# Substitutions in a minibinder against a bacterial ferredoxin

Target, a bacterial ferredoxin: MANAEVMRGDDAIRECIDHCMACHRVCLETLADCLEWGGRPAEPGHLRLLMDCADICDTSARFMLRGSDLHSRTCFACAEVCAACATACEETGGEGPMKACADACRRCEESCRGMSGGVMPQPLNPEAAQRFADLPA

Starting binder: SEEEEKKEIEEILKEIEEKTGDKKFAKLLEKAANKFKDPKIGLKFVKFAKKHGGSKNPALEEIIRLILAM

Every structure and outcome described here comes from a model's prediction, not from an experiment.

## Trial 1: p.Phe48Ile + p.Glu62Ala

What happens when the binder trades a ring in helix 3 for isoleucine and an acid in helix 4 for alanine?

Result: Predicted binding is much weaker than for the starting design, which remains the current lead. Binder Phe48 lay against target Leu35 and Ala42, while binder Glu62 touched target Pro44 and formed a salt bridge with target Arg48. The variant cannot be placed reliably, and either substitution could be responsible.

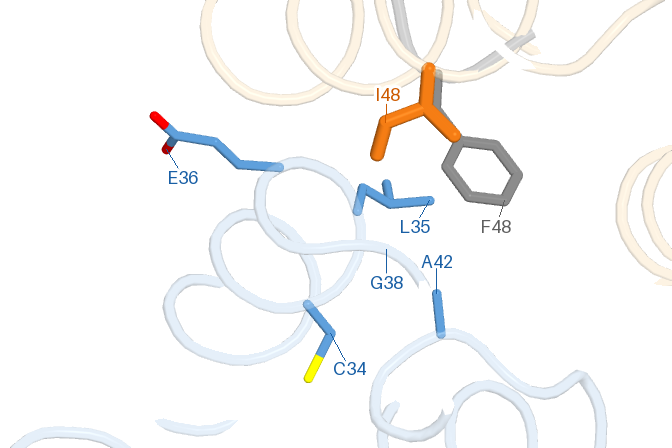
Binder p.Phe48Ile, overlaid on the earlier pose near target Leu35 and Ala42, with the old side chain gray, the new one orange and target residues blue. Dashes in these pictures mark polar contacts in a single prediction; the text goes by what most predictions agree on, which may be fewer bonds.

## Trial 2: p.Ile41Leu + p.Glu62Asp

How does the binder respond to an isomer swap in helix 3 and a shorter acid in helix 4?

Result: It is predicted to bind far worse, and the pair is dropped. Binder Ile41 rested on target Leu28 and Ala32. Leucine branches differently, and aspartate has less reach toward target Arg48, but with no trustworthy pose these remain possible explanations only.

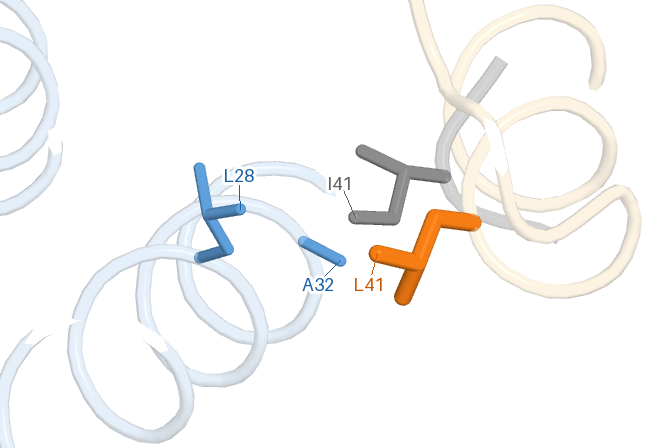
Binder p.Ile41Leu beside target Leu28 and Ala32.

## Trial 3: p.Phe48Val

What does valine do on its own at binder position 48?

Result: Predicted binding is far weaker, so the current lead stays. The model finds no dependable placement, and this time a single substitution is the cause. Valine probably cannot cover target Leu35 and Ala42 as the ring did, and its branch next to the backbone, shared with isoleucine, is a poor fit for a helix.

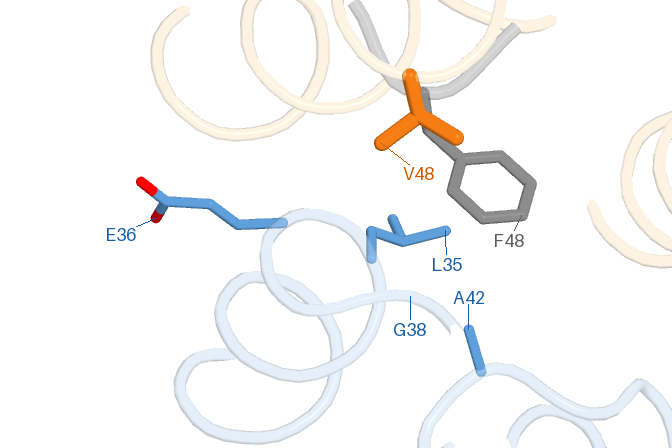
Binder p.Phe48Val near target Leu35, Glu36, Gly38 and Ala42.

## Trial 4: p.Ala59Ser + p.Glu62Leu

What follows when helix 4 gains a hydroxyl and exchanges an acid for a hydrocarbon?

Result: The variant is predicted to bind worse and is set aside. Binder Ser59 only grazes target Pro44, as alanine did. Binder Leu62 keeps its contact with that proline but cannot pair with target Arg48. The lost salt bridge is a plausible cause, though serine's weaker preference for helices may contribute.

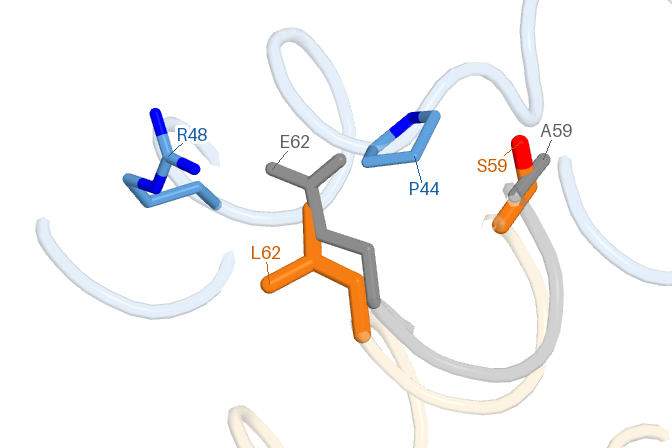
Binder p.Ala59Ser + p.Glu62Leu with target Pro44 and Arg48.

## Trial 5: p.Ile63Val

Does one carbon fewer at binder position 63, in helix 4, make a difference?

Result: Predicted binding is weaker, and isoleucine stays. Valine touches the same target residues, Pro44 and Leu47, so no lost partner accounts for the decline. The smaller side chain may simply fill this nonpolar space less snugly.

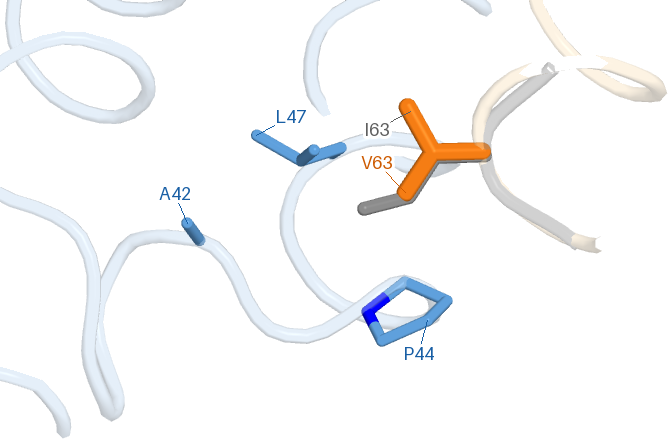
Binder p.Ile63Val near target Ala42, Pro44 and Leu47.

## Trial 6: p.Phe48Ala + p.Ala59His

What if helix 3 loses a ring while helix 4 gains one?

Result: This binder is predicted to bind worse than the current lead and is not kept. It settles in a different position, with binder Ala48 against target Leu35 and Glu36 and away from Ala42. Binder His59 now leans on target Pro44, which binder Ile63 leaves.

Elsewhere, binder Lys44 gains a salt bridge to target Asp33, binder Phe45 meets target Leu35, and binder His52 hydrogen-bonds to the backbone of target Glu36. These additions apparently fail to repay what the original fit provided.

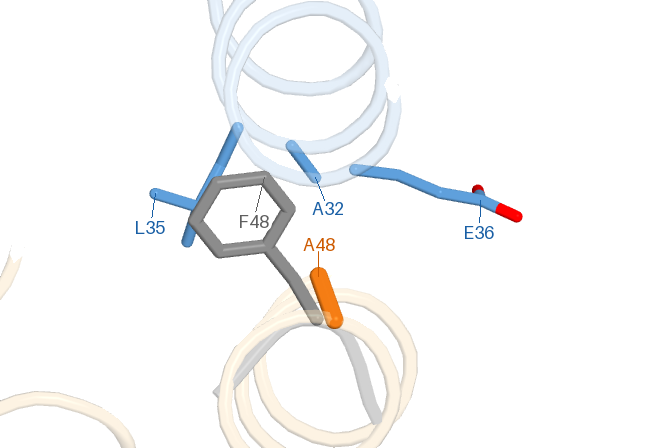
Binder p.Phe48Ala near target Ala32, Leu35 and Glu36, with the old binder overlaid on the new pose.

## Trial 7: p.Phe48Tyr + p.Leu66Phe

How does the binder fare with a hydroxyl on the ring at 48 and a new ring at 66, in helix 4?

Result: Predicted binding is weaker, leaving the current lead unchanged. Binder Tyr48 holds target Leu35 but gives up Ala42. Binder Phe66 meets target Pro44, Arg48 and Met51, just as leucine did. A rigid ring may fit less comfortably there, but this trial cannot separate the two substitutions.

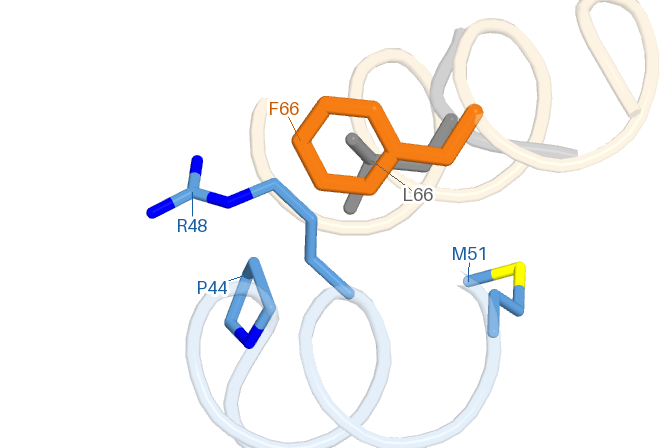
Binder p.Leu66Phe beside target Pro44, Arg48 and Met51.

## Trial 8: p.Ala59Gln

What comes of a longer, polar side chain at binder position 59?

Result: Predicted binding is stronger, and this variant becomes the current lead. Where alanine only brushed target Pro44, glutamine makes full contact. Its methylene groups can lie against the proline ring while its amide stays near water, a likely source of the gain. Histidine also reached Pro44, but its effect was entangled with the loss of binder Phe48.

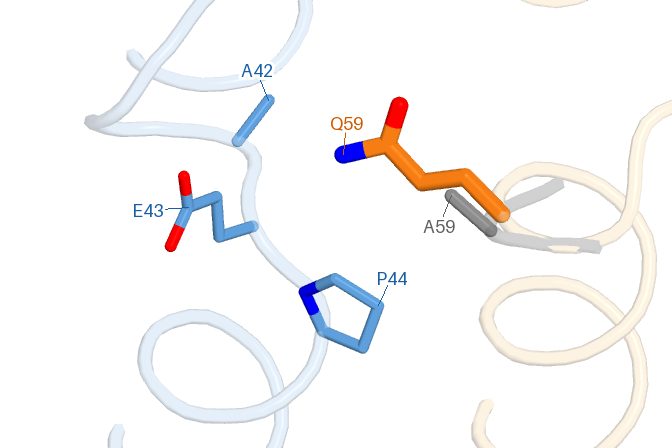
Binder p.Ala59Gln near target Ala42, Glu43 and Pro44.

## Trial 9: p.Phe48Tyr + p.Ile67Ala

What does tyrosine at 48 do alongside a smaller residue late in helix 4?

Result: The variant is predicted to bind better and takes over as the current lead. Binder Tyr48 again keeps target Leu35 and loses Ala42. Binder Ile67 was by now only skimming target Met51, as Ala67 also does. Binder Phe36, in a loop, moves from target Leu31 to Met51, and binder Ile41 exchanges target Ala32 for Leu31.

Trimming position 67 may let the neighbors resettle, but neither substitution can claim the gain alone. Tyrosine is evidently acceptable, which casts more suspicion on Phe66 in trial 7.

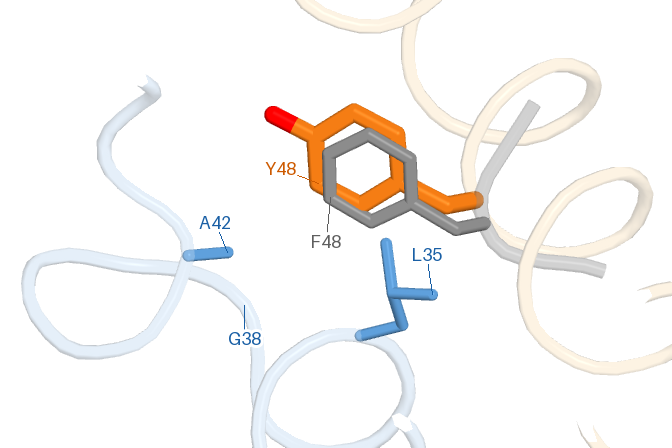
Binder p.Phe48Tyr near target Leu35, Gly38 and Ala42.

## Trial 10: p.Lys44Ile + p.Tyr48Phe

What happens when helix 3 sheds both a positive charge and a hydroxyl?

Result: Predicted binding is much weaker, and neither substitution is adopted. Binder Lys44 lay along target Ala32 and Glu36 and formed a salt bridge with the latter. Isoleucine touches target Leu35 and Glu36 but offers the acid no charge.

Binder Phe48 recovers target Ala42, and binder Glu62 regains its bridge to target Arg48, which had lapsed. However, binder Phe36 leaves target Met51, and binder Ile41 trades target Leu28 and Leu31 for Ala32. Since earlier leads carried Phe48, losing the lysine is the likelier cause.

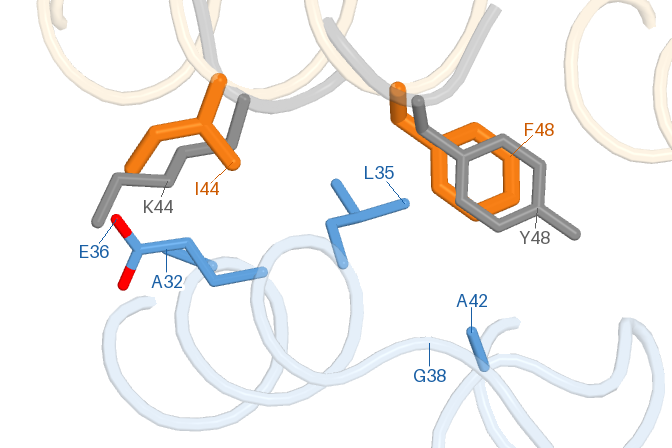
Binder p.Lys44Ile + p.Tyr48Phe with target Ala32, Leu35, Glu36 and Ala42.

## Trial 11: p.Glu5Ala + p.Met70Gln

What is the effect of changing both ends of the binder, in helix 1 and the terminal loop?

Result: Predicted binding is about the same, so the current lead is retained. Binder position 5 has no lasting contact with the target in either form. Binder Gln70 lies against target Met51 as methionine did, suggesting that this chain end tolerates a polar residue of similar length. Binder Ile41 picks up target Ala32, while binder Phe36 loses target Met51.

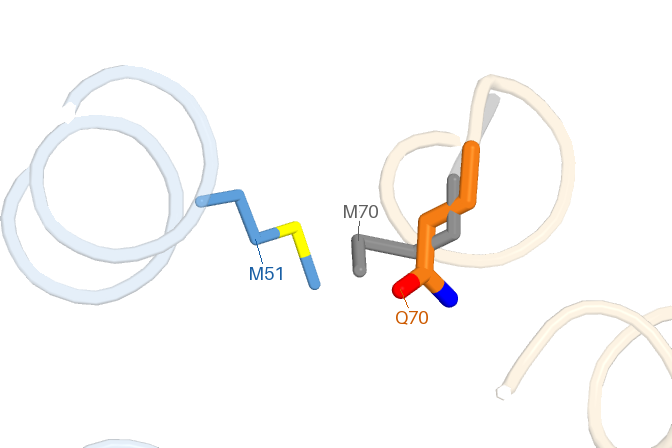
Binder p.Met70Gln beside target Met51.

## Trial 12: p.Lys6Arg

Does it matter which basic residue occupies binder position 6, in helix 1?

Result: The variant is predicted to bind about as well, and lysine stays. Neither side chain engages the target consistently. Preserving a charge away from the interface would be expected to change little.

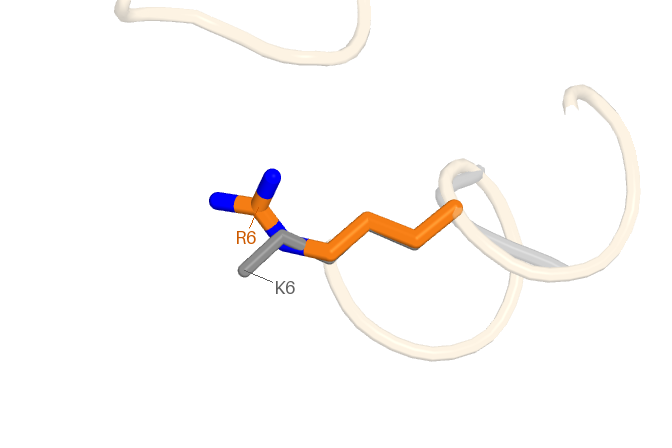
Binder p.Lys6Arg, with no target residue near enough to be drawn.

## Trial 13: p.Lys44Arg + p.Leu66Ala

What about the same exchange of bases at 44, together with alanine at 66?

Result: This binder is predicted to bind far worse and is discarded. Binder Arg44 touches target Ala32, Leu35 and Glu36, hydrogen-bonds to the Ala32 backbone, and forms salt bridges with Asp33 and Glu36. Binder Glu62 pairs with target Arg48 again, and target Leu31 passes from binder Ile41 to Phe36.

Binder Ala66, though, keeps only target Met51, abandoning Pro44 and Arg48. The gap it leaves may outweigh the new polar bonds, although arginine could carry a cost of its own.

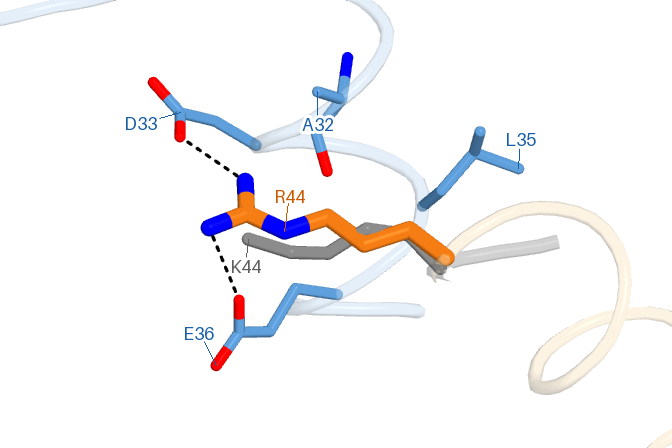
Binder p.Lys44Arg with target Ala32, Asp33, Leu35 and Glu36.

## Trial 14: p.Phe36Ile + p.Lys44His

How does the binder respond to isoleucine in the loop at 36 and histidine at 44?

Result: Predicted binding is far weaker, and the current lead stands. Binder Phe36 reached target Met51, whereas isoleucine finds no regular partner. Binder His44 touches target Ala32, Leu35 and Glu36, but this shorter, mostly neutral side chain makes no salt bridge. Either loss, or both, could explain the outcome.

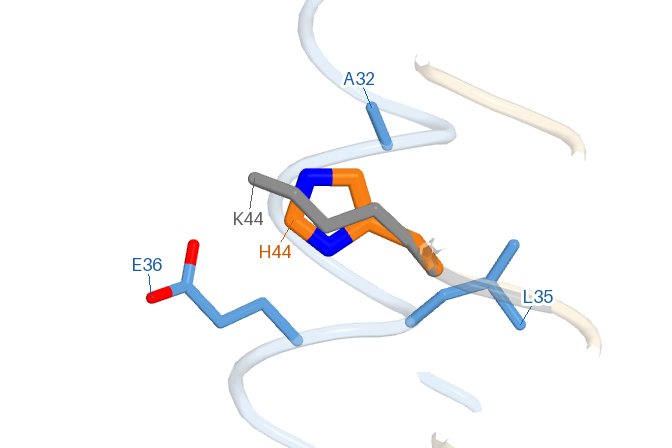
Binder p.Lys44His near target Ala32, Leu35 and Glu36.

## Trial 15: p.Glu62Asp + p.Leu66Met

What if helix 4 carries a shorter acid and an unbranched nonpolar side chain?

Result: The variant is predicted to bind worse and is not carried forward. Binder Asp62 still touches target Pro44, and binder Met66 keeps target Pro44, Arg48 and Met51. Binder Phe36 replaces Ile41 on target Leu31. These contacts do not explain the decline, particularly as the current lead also lacks the bridge to target Arg48. Aspartate's lower helix propensity is one possibility.

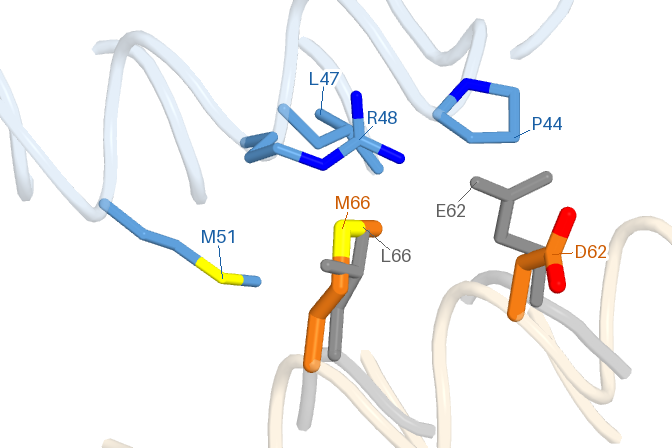
Binder p.Glu62Asp + p.Leu66Met with target Pro44, Leu47, Arg48 and Met51.

## Trial 16: p.Ile63Leu + p.Leu66Lys

What follows from an isomer swap at 63 and a positive charge at 66?

Result: Predicted binding is much weaker, so both substitutions are dropped. Binder Ile63 sat against target Leu47, and binder Leu66 against target Pro44, Arg48 and Met51. The variant has no reliable pose. Lysine would bring a like charge toward target Arg48 on a largely nonpolar patch, a plausible penalty, though Leu63 may share the blame.

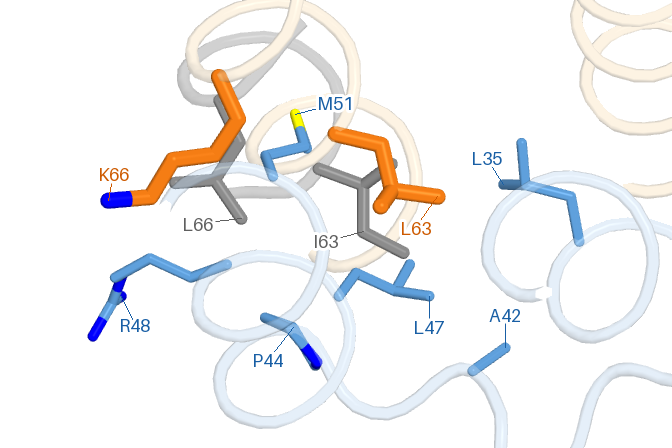
Binder p.Ile63Leu + p.Leu66Lys near target Pro44, Leu47, Arg48 and Met51.

## Trial 17: p.Phe45Leu + p.Leu66Met

How does methionine at 66 fare when paired with leucine at 45, in helix 3?

Result: Predicted binding is stronger, making this variant the current lead. Binder Leu45 sits properly against target Leu35, which phenylalanine only grazed, and binder Met66 keeps target Pro44, Arg48 and Met51. Binder Glu62 restores its salt bridge to target Arg48, while binder Phe36 returns from target Met51 to Leu31.

The closer leucine-to-leucine fit may help, but neither substitution is tested alone. Methionine's presence here does point toward Asp62 as the liability in trial 15.

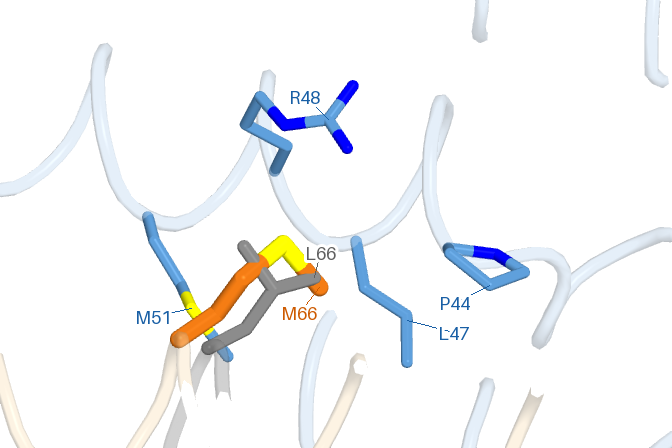
Binder p.Leu66Met beside target Pro44, Leu47, Arg48 and Met51.

## Trial 18: p.Phe36Val + p.Ala67Gly

What happens when binder positions 36 and 67 both become smaller?

Result: The variant is predicted to bind far worse, and the current lead is unchanged. Binder Phe36 lay against target Leu31, and binder Ala67 was at the fringe of target Met51. The new complex cannot be modelled with confidence. Valine may fall short of the target, as isoleucine did at 36, and glycine may loosen the end of helix 4.

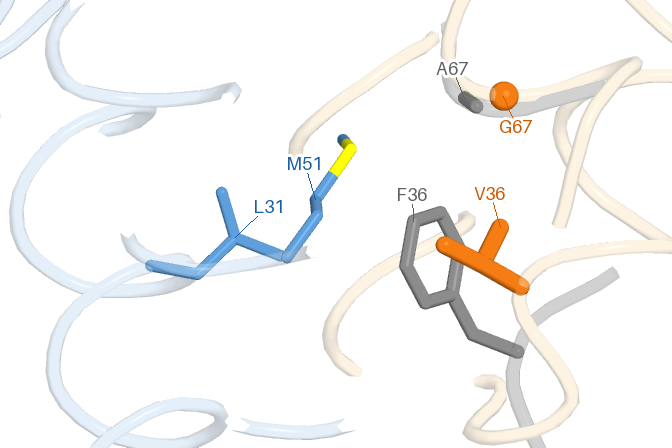
Binder p.Phe36Val + p.Ala67Gly near target Leu31 and Met51.

## The final design and what the target asks of a binder

The best design overall comes from trial 17 and carries p.Phe45Leu + p.Phe48Tyr + p.Ala59Gln + p.Leu66Met + p.Ile67Ala. It is predicted to bind far better than the starting binder, with a confidently modelled interface.

Final binder: SEEEEKKEIEEILKEIEEKTGDKKFAKLLEKAANKFKDPKIGLKLVKYAKKHGGSKNPQLEEIIRMALAM

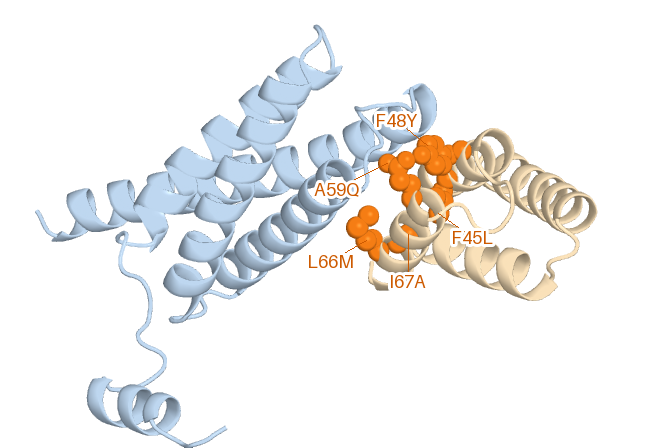
The whole final complex, with the target pale blue, the binder pale orange and side chains that differ from the start as orange spheres.

The predictions favor nonpolar cover for the target helix bearing Leu28, Leu31 and Leu35. The binder supplies it with Ile41, Phe36 and, against the last of these leucines, Leu45 and an aromatic ring at 48. Binder Lys44 adds a long, positive side chain to pair with target Glu36.

Across target Pro44, Leu47, Arg48 and Met51, they favor side chains with enough reach. Binder Gln59 meets the proline, Ile63 the leucine and Glu62 the arginine's charge, while methionine or leucine at 66 spans Pro44, Arg48 and Met51. Binder position 67 can be alanine, and position 70 accepts methionine or glutamine.

The clearest substitutions to avoid are valine at binder positions 48 and 63, each predicted to weaken binding on its own. Paired trials also argue, less firmly, against removing the ring at 36, the charge at 44 or the glutamate at 62, and against a tiny, aromatic or positive residue at 66. Extra polar bonds are not enough in themselves: the predictions favor designs that also keep the nonpolar surfaces well covered.